Nanobody variants against Veillonella tobetsuensis polyprenyl synthetase

The target was polyprenyl synthetase from Veillonella tobetsuensis.

Target sequence: MQMEDVYRIDQGIERYMIKTQKKTADFMEGCMELGGLLGGWSSEEIGYLKQYGHALGMAFQITDDIMDYRETSDTTGKPVGNDLREGLLTYPLLSIVNETNKDQLLEDIQNLNHGGNEQDIIDYVIDRGGIDNTLRVAQQYCDDALSALQAIRDFEGKEFLVLAVQNLADRKV

Starting nanobody, numbered sequentially rather than by an antibody scheme: QVQLVESGGGLVQPGRSLRLSCAASGYSIGFFGMAWYRQAPGKQRELVASISSIGLTKYADSVKGRFTISRDNGKNTVYLQMNSLKPEDTAVYYCNVGFDQYWGQGTQVTVSS

The predicted pose of the binder on its target:
């Protein structure tokens, strides 16, 4: 999934969501399923726990990808835009791709290793609303996670699952 | 790029039913929440029903018990079953992907005697 995926800008959102599911959401879902099984929960309750884990994992990874577009102060000069320089396309960029700009964007990305400027691409994505697009999708998954929990009876520890979603939502602001 | 095409609107008498469809193309809708909105003449667009990526539904109070939203991810399509229609349901109905990023052209529903 390396070189072929790196430059598949025209199929990007669906491929990104599948990758994100396999990378993070399936793991979170599995953790919740195991917890429910060990706790002796019903299949229906485990189903809602799995939905929570899936949604939280999606929101987590999508939010993490926003952070790669936001320049932050580092004590050691950690590079910004690492994923983009490696040709790893994430939701902020993919969300603003259209038929008009895709060829130029692809060329600019490919030129990053030939003197191109990643900040120009980052600024373009931000200017076209790529961060805002991404925040909206991340919030959808946060809302889905909370909705899945509301379908489950109250139990000791439920507040920590709610807190996990709230902490994630607070960080993307 | 995503395209949304609504269909199934028309003129019906009060008390009758209609089923709206929203066919999506461009990419799979299964990762996103979907919603139906409506806009009556001179009114703001209002949420009618939504369905999350995991199948959880919400409805406006004015349509609860009468309307049902559903999705068929295999056909990349979202539906709105509208029963017991009232003149107040007259509006253009729009489908939407998630967070207002993608909209259809709308389909007219007119309920009159």
């Amino acid at each position: 999934m390396q070189m072929e995926d790196v430059y598949r800008i025209d199929q990007g959102i669906e491929r990104y969501m599948i990758k994100t599911q396999k990378k993070t959401a399936d793991f979170m879902e599995g953790c919740m399923e195991l917890g429910g099984l060990l706790g002796g929960w019903s299949s229906e309750e485990i189903g809602y726990l799995k939905q929570y884990g899936h949604a939280l994992g999606m929101a987590f990874q999508i939010t993490d990808d926003i952070m790669d577009y936001r320049e932050t102060s580092d004590t050691t000069g950690k590079p910004v835009g690492n994923d983009l320089r490696e040709g790893l396309l994430t939701y902020p960029l993919l969300s603003i791709v259209n038929e008009t700009n895709k060829d130029q964007l692809l060329e600019d990305i490919q030129n990053l290793n030939h003197g191109g400027n990643e900040q120009d691409i980052i600024d373009y994505v931000i200017d076209r609303g790529g961060i805002d697009n991404t925040l909206r999708v991340a919030q959808q998954y946060c809302d889905d996670a909370l909705s899945a929990l509301q379908a489950i009876r109250d139990f000791e520890g439920k507040e920590f699952l709610v807190l996990a979603v709230q902490n994630l939502a607070d960080r993307k602001v | 790029q995503v395209q949304l095409v609504e269909s199934g609107g028309g003129l019906v008498q009060p008390g009758r039913s209609l089923r709206l469809s929203c066919a999506a193309s461009g990419y799979s809708i299964g990762f996103f929440g979907m919603a139906w909105y409506r806009q009556a003449p001179g009114k703001q667009r209002e949420l009618v029903a939504s369905i999350s990526s995991i199948g959880l539904t919400k409805y406006a109070d004015s349509v609860k018990g009468r309307f049902t939203i559903s999705r068929d991810n295999g056909k990349n399509t979202v539906y709105l079953q509208m029963n017991s229609l009232k003149p107040e349901d007259t509006a253009v109905y729009y489908c939407n992907v998630g967070f207002d990023q993608y909209w259809g052209q709308g389909t007219q529903v007119t309920v009159s005697s």

All structures and changes in binding described here were computed, and none was confirmed by measurement.

The first variant put tryptophan in place of Phe31 in the binder's CDR1 loop and isoleucine in place of Ser53 in CDR2. Phe31 had rested against target Met17, Ile18 and Gln21, with a backbone hydrogen bond to Tyr141, while Ser53 had hydrogen-bonded to target Asp144. The prediction was that these replacements would probably improve binding, and the variant became the working design. Trp31 kept the old contacts, reached target Met58 and formed a hydrogen bond to Glu14, which the indole NH can do and a phenyl ring cannot. Ile53 lay against target Tyr141 and held Asp144 through its backbone. Binder Ser28 and Ile54 gained hydrogen bonds to target Glu14 and Asp144, respectively, while binder Leu56 left target Ser147. Either replacement could have supplied the gain.

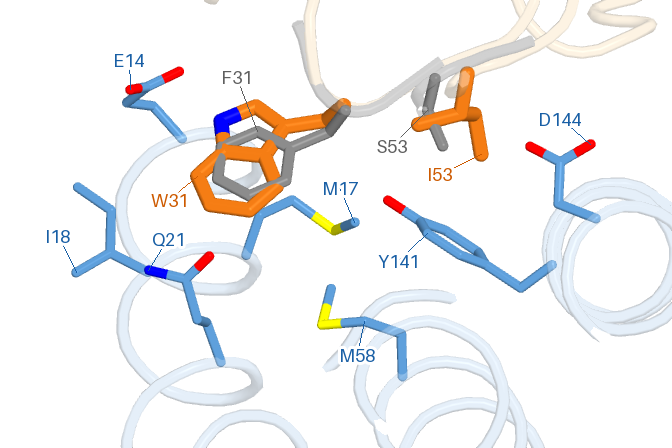
Tryptophan at 31 and isoleucine at 53 near target Glu14, Met17, Met58, Tyr141 and Asp144, with old side chains gray, new ones orange and target residues blue. In every panel, a dashed line is a polar contact in that particular model; only those that persist from model to model count as bonds in the text.

Lysine was tried in place of Tyr27, a CDR1 residue that had leaned on target Ile13 and Glu14. The binder was now predicted to engage the target far less readily, so tyrosine stayed. No reliable bound arrangement emerged from which to read new contacts. A flexible, charged chain may have been a poor substitute for a ring beside the nonpolar Ile13, despite the nearby glutamate.

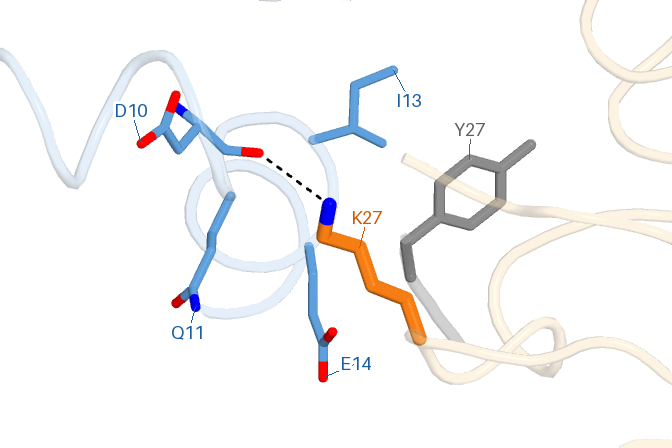
Lysine in place of Tyr27, with target Asp10, Gln11, Ile13 and Glu14.

Histidine in place of Tyr27 altered the same contact with target Ile13 and Glu14. The modelled interface was plausibly about as stable as before, and the working design was left unchanged. His27 kept the contact with Ile13 but not Glu14, and binder Leu56 returned to target Ser147. A smaller aromatic ring apparently sufficed here.

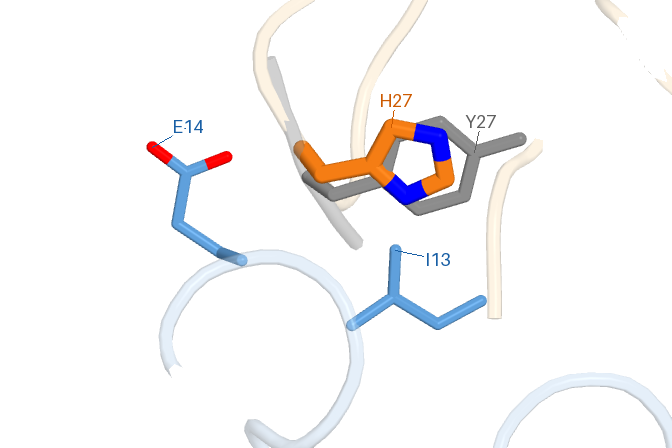
Histidine in place of Tyr27, beside target Ile13 and Glu14.

The next variant had threonine in place of Gly33 in CDR1 and phenylalanine in place of Ile53. The glycine backbone had hydrogen-bonded to target Gln140, and Ile53 had met target Tyr141 and Asp144. The pair was computed to be affinity-lowering and was dropped. The complex could not be modelled with confidence. Both replacements added bulk against one target helix, so crowding at either site was a possible cause.

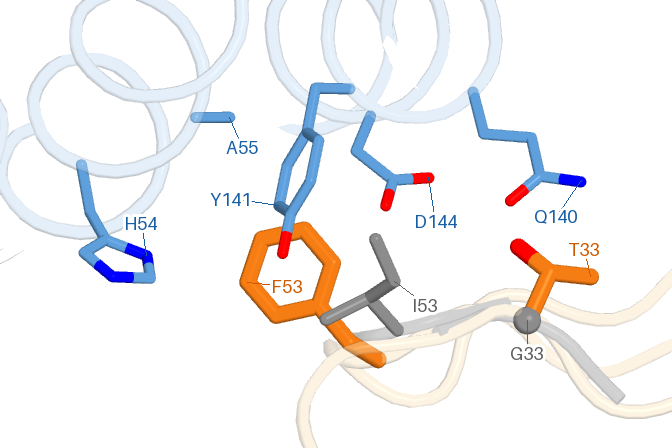
Threonine at 33 and phenylalanine at 53, with target His54, Ala55, Gln140, Tyr141 and Asp144.

Arginine in place of Ser28 was combined with glycine in place of Trp31. Ser28, in CDR1, had bonded to target Glu14 through both backbone and hydroxyl, and Trp31 had touched target Glu14, Met17, Ile18, Gln21, Met58 and Tyr141. Given these replacements, binding was expected to be greatly diminished, and neither was kept. The binder's position became uncertain. Losing the whole indole was a likely cost, though arginine may have contributed.

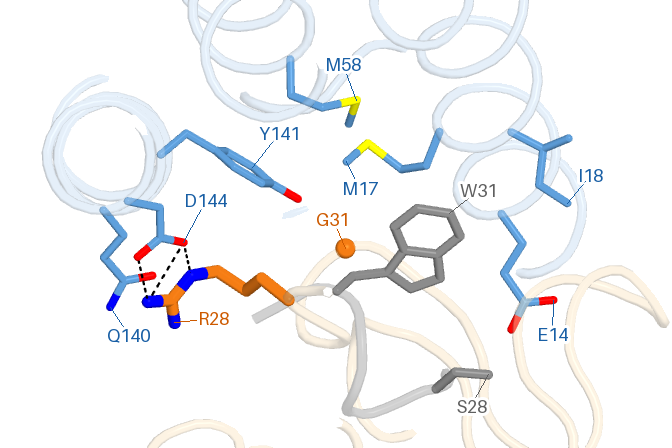
Arginine at 28 and glycine at 31, near target Glu14, Met17, Ile18, Met58 and Tyr141.

Tyrosine in place of Ser28 changed only the residue that had made those hydrogen bonds to target Glu14. The result was a predicted loss of affinity, and serine stayed. There was no dependable structure to inspect, but tyrosine carries its hydroxyl much farther from the backbone and perhaps could not reproduce serine's close fit to the carboxylate.

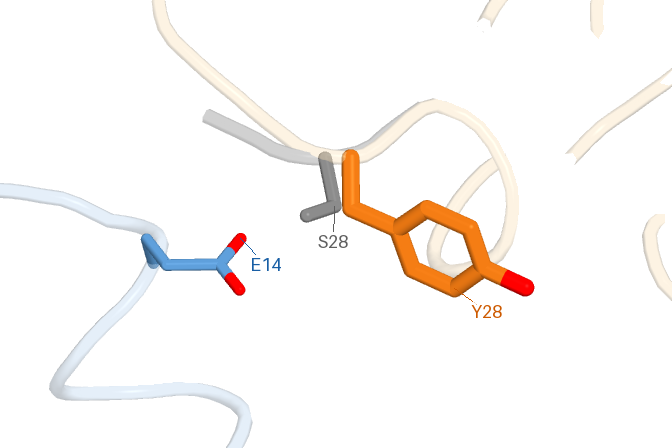
Tyrosine in place of Ser28, with target Glu14.

Valine went in place of Trp31, along with asparagine in place of Phe99 in CDR3. Trp31 had covered the target patch around Met17 and Ile18, and Phe99 had lain against target Arg136. With both replacements, modelled binding would probably be severely compromised, so the variant was set aside. Its contacts could not be assigned reliably. Shrinking two aromatic residues presumably reduced the buried surface, though their shares could not be separated.

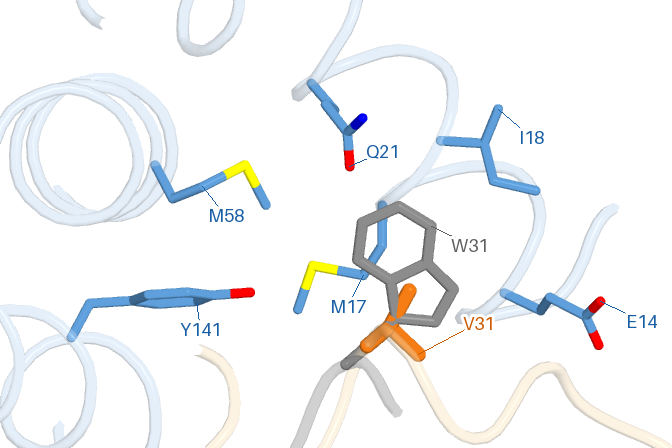
Valine in place of Trp31, with target Glu14, Met17, Ile18, Gln21, Met58 and Tyr141.

Serine was tried in place of Ile54 in CDR2, where the isoleucine had pressed against target Asp144 and bonded to it through the backbone. The binder was now predicted to bind far more readily, and this became the working design. Ser54 kept the backbone bond and added side-chain hydrogen bonds to target Asp144 and Gln51. Binder Ser52 and Ile53 lost their bonds to Asp144, and Ile53 gained contact with target Gln140. The likely benefit was giving a charged carboxylate a hydroxyl partner where it had faced hydrocarbon.

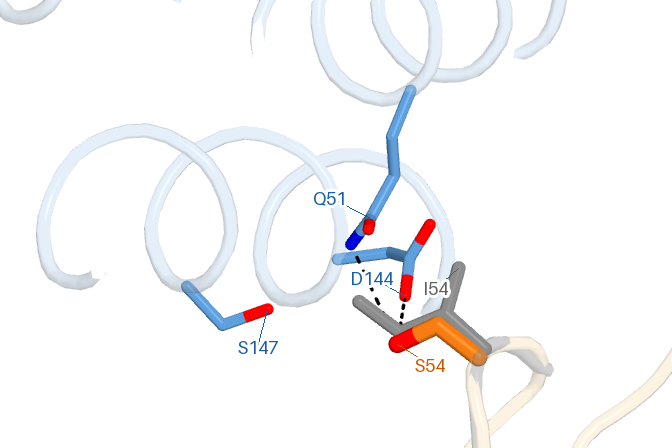
Serine in place of Ile54, with target Gln51, Asp144 and Ser147.

Proline in place of Gly33 was paired with tryptophan in place of Tyr102 in CDR3. Gly33 had made its backbone bond to target Gln140, while Tyr102 had only grazed target Ser95 and Val97. The predicted interface was much less stable, and the pair was not adopted. No trustworthy complex resulted. Proline lacks a backbone NH and restricts loop shape, which made it a plausible cause, but its effect was not isolated.

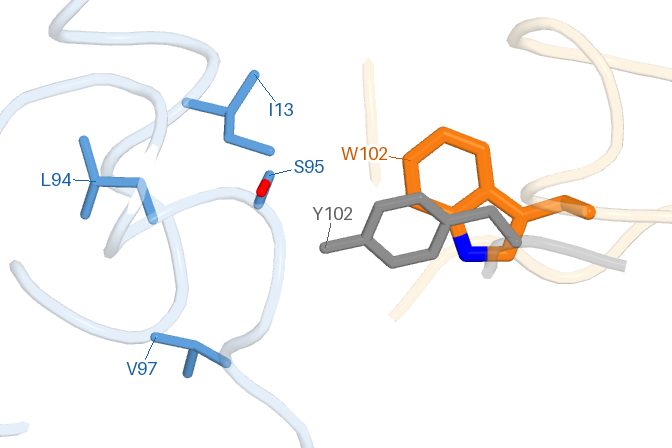
Tryptophan in place of Tyr102, with target Ile13, Leu94, Ser95 and Val97.

Another variant carried threonine in place of Tyr27 and aspartate in place of Trp31. Between them, the old rings had covered target Ile13, Glu14 and the patch around Met17. It was computed to be strongly affinity-lowering and was discarded. Its placement on the target was unresolved. Besides removing both rings, it may have put a negative charge uncomfortably close to target Glu14.

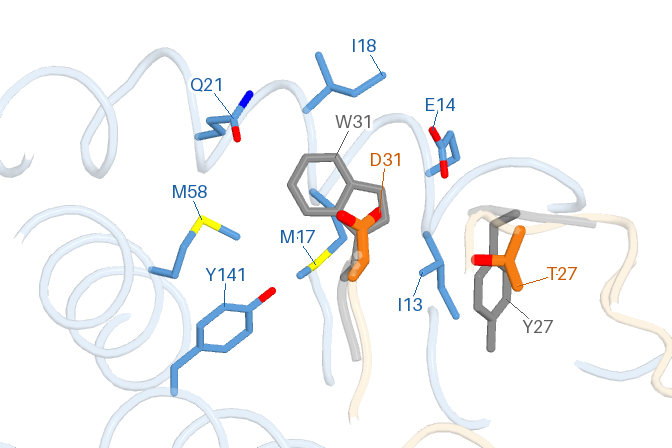
Threonine at 27 and aspartate at 31, laid onto the working design's pose near target Ile13, Glu14, Met17 and Ile18.

Tyrosine in place of Trp31 came with leucine in place of Gly33, changing the binder's contacts with the target's Met17 patch and Gln140. Given this pair, far weaker binding was expected, and the working design stood. With no credible bound structure, the reason remained an inference: tyrosine may have filled the patch less well than tryptophan, or leucine may have lacked room.

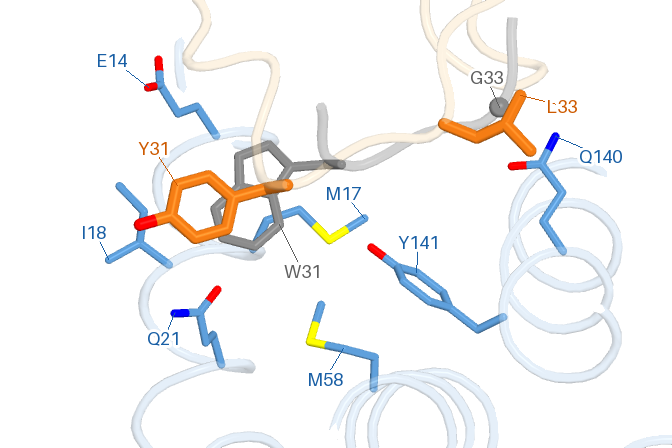
Tyrosine at 31 and leucine at 33, with target Glu14, Met17, Met58, Gln140 and Tyr141.

Leucine in place of Gly33 was also tried with glutamate in place of Ile53. Gly33 had bonded to target Gln140, and Ile53 had rested on target Gln140 and Tyr141. This gave a large predicted loss of affinity, and both replacements were dropped. The new contacts were uncertain. Crowding by leucine was again possible, as was repulsion between the glutamate and target Asp144.

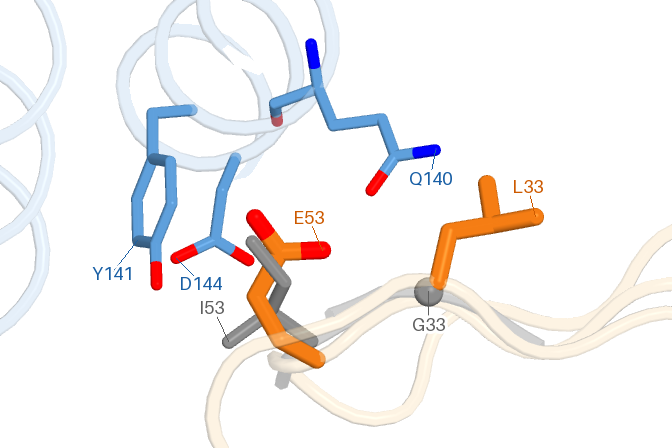
Leucine at 33 and glutamate at 53, laid onto the working design's pose near target Gln140, Tyr141 and Asp144.

In CDR3, threonine went in place of Phe99 and tryptophan in place of Tyr102. In the working design, Phe99 had sat against target Tyr91 and Val137, and Tyr102 had just brushed target Ser95 and Val97. By prediction, these replacements would probably improve binding, and both entered the working design. Thr99 nestled against target Arg136 and Val137, and Trp102 reached target Ile13. Binder Gln101 gained contact with target Asn133, while binder Tyr27 came away from Ile13 and Glu14. A smaller residue at 99 and a larger ring at 102 may together have let the loop settle more closely, though neither could be credited alone. The result also pointed toward proline as the trouble in the earlier Trp102 variant.

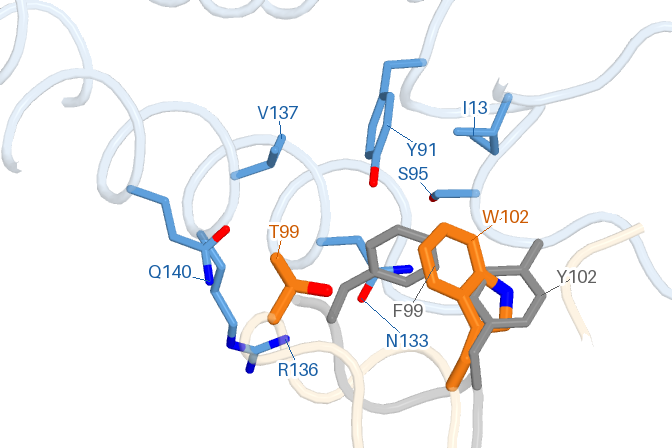
Threonine at 99 and tryptophan at 102, with target Ile13, Tyr91, Asn133, Arg136 and Val137.

Threonine in place of Ser28 was combined with phenylalanine in place of Trp102. Ser28 had bonded to target Glu14, and Trp102 had leaned on target Ile13. The binder was now predicted to bind less readily, so neither replacement was retained. Thr28 made the same hydrogen bonds and Phe102 still touched Ile13, so the contacts did not explain the decline.

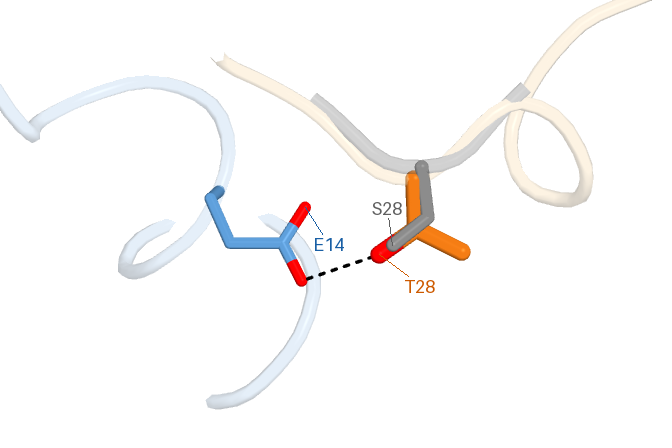
Threonine in place of Ser28, beside target Glu14.

Tryptophan in place of Phe32 and serine in place of Gly33 changed adjacent CDR1 positions. Phe32 had sat among target Ile13, Met17, Tyr91 and Val137, next to the glycine's bond with target Gln140. The computed interface was far less stable, and the variant was set aside. The binder could not be placed with confidence. Either enlargement may have overfilled a closely fitted part of the interface.

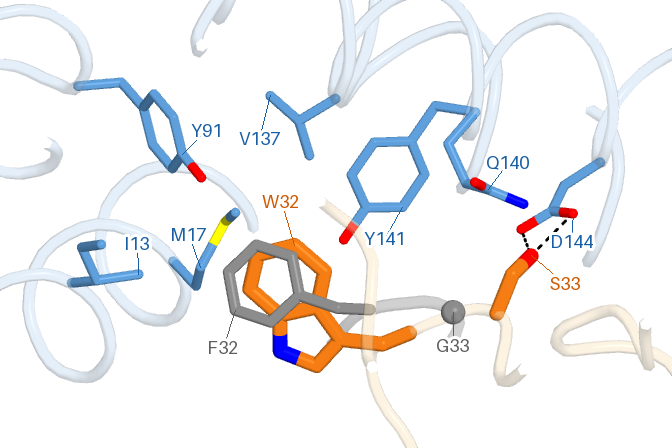
Tryptophan at 32 and serine at 33, with target Ile13, Met17, Tyr91, Val137 and Gln140.

Glycine in place of Ser28 was paired with proline in place of Gly33. The old residues had hydrogen-bonded to target Glu14 and Gln140, respectively. Given these replacements, diminished binding was expected, and the working design stayed as it was. Gly28 kept only the backbone bond to Glu14. Pro33 touched Gln140 without bonding to it, and binder Gly98 also lost its backbone bond to that residue. Proline could thus be accommodated here, but the hydrogen bonds lost at both sites probably accounted for the cost.

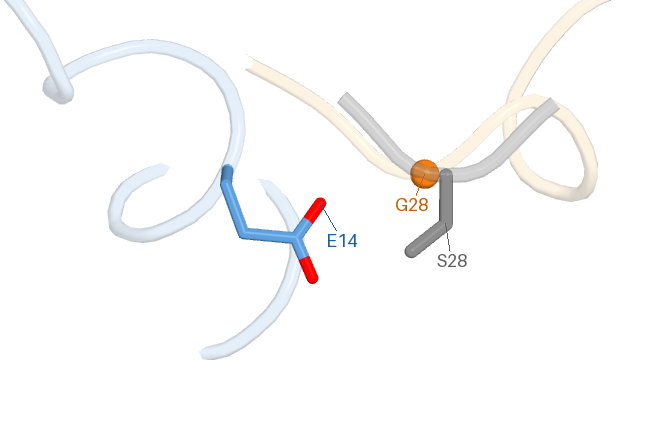
Glycine in place of Ser28, beside target Glu14.

Serine in place of Gly98 was tried with arginine in place of Gln101, both in CDR3. Gly98 had bonded through its backbone to target Gln140, while Gln101 had hydrogen-bonded to target Tyr91 and lain against Tyr91 and Asn133. The outcome was a predicted loss of affinity, and the pair was not kept. Ser98 bonded to Gln140 through its side chain instead, and Arg101 lost Tyr91 and scarcely reached Asn133. The longer, charged arginine may have fitted poorly where glutamine had, although the change at 98 could also have mattered.

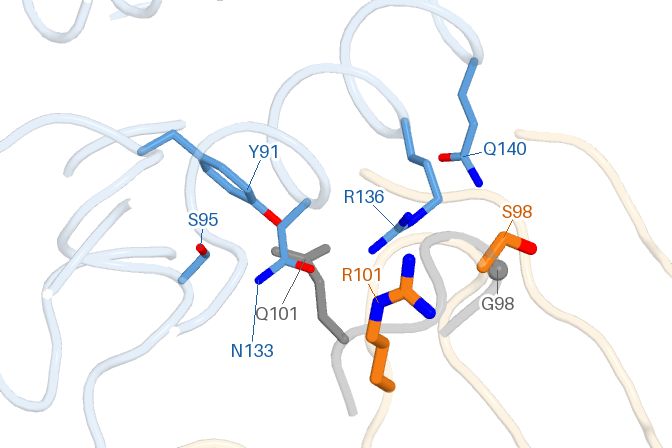
Serine at 98 and arginine at 101, with target Tyr91, Asn133, Arg136 and Gln140.

The best design overall carried Trp31, Ile53, Ser54, Thr99 and Trp102. It was predicted to bind far better than the starting nanobody, and its interface was modelled with confidence.

Final sequence: QVQLVESGGGLVQPGRSLRLSCAASGYSIGWFGMAWYRQAPGKQRELVASISISGLTKYADSVKGRFTISRDNGKNTVYLQMNSLKPEDTAVYYCNVGTDQWWGQGTQVTVSS

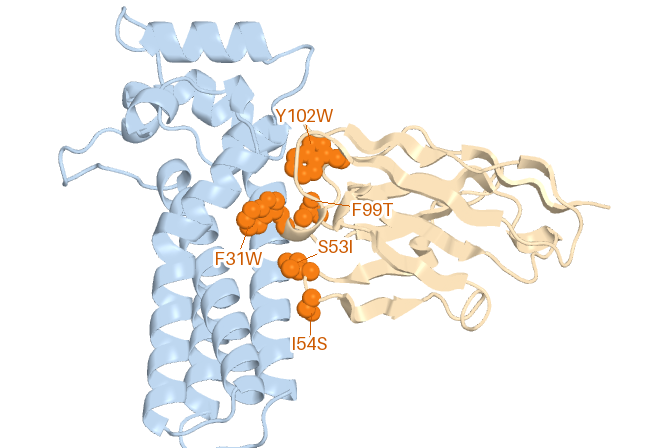
The whole final complex, with the target pale blue, the binder pale orange and side chains that differ from the start as orange spheres.

Against this mostly helical site, the predictions favored aromatic residues on the nonpolar patches and small polar ones beside the carboxylates. In CDR1, Trp31 covered target Met17, Ile18, Gln21 and Met58 while bonding to Glu14, and Phe32 sat among target Ile13, Met17, Tyr91 and Val137. Ser28 offered a short hydroxyl to target Glu14. In CDR2, Ile53 lay along target Gln140, Tyr141 and Asp144, and Ser54, the only replacement to give a gain on its own, bonded to Asp144, although its bond to Gln51 was absent from the final model. Binder glycines 33 and 98 held target Gln140 through their backbones. CDR3 did best with compact Thr99 against target Arg136 and Val137, neutral Gln101 at target Tyr91 and Asn133, and a broad Trp102 ring on target Ile13. The binder's framework Gln1 also touched target Asn98 and Glu99 but was never varied.

The predictions argued directly against lysine at binder position 27 and tyrosine at 28. They also discouraged replacing Trp31, giving position 33 or 98 a side chain, enlarging Phe32, or putting glutamate at 53 or arginine at 101. Those cautions came only from paired replacements, and were firmest for Trp31 and Gly33, where every variant that replaced either residue was predicted to bind more weakly.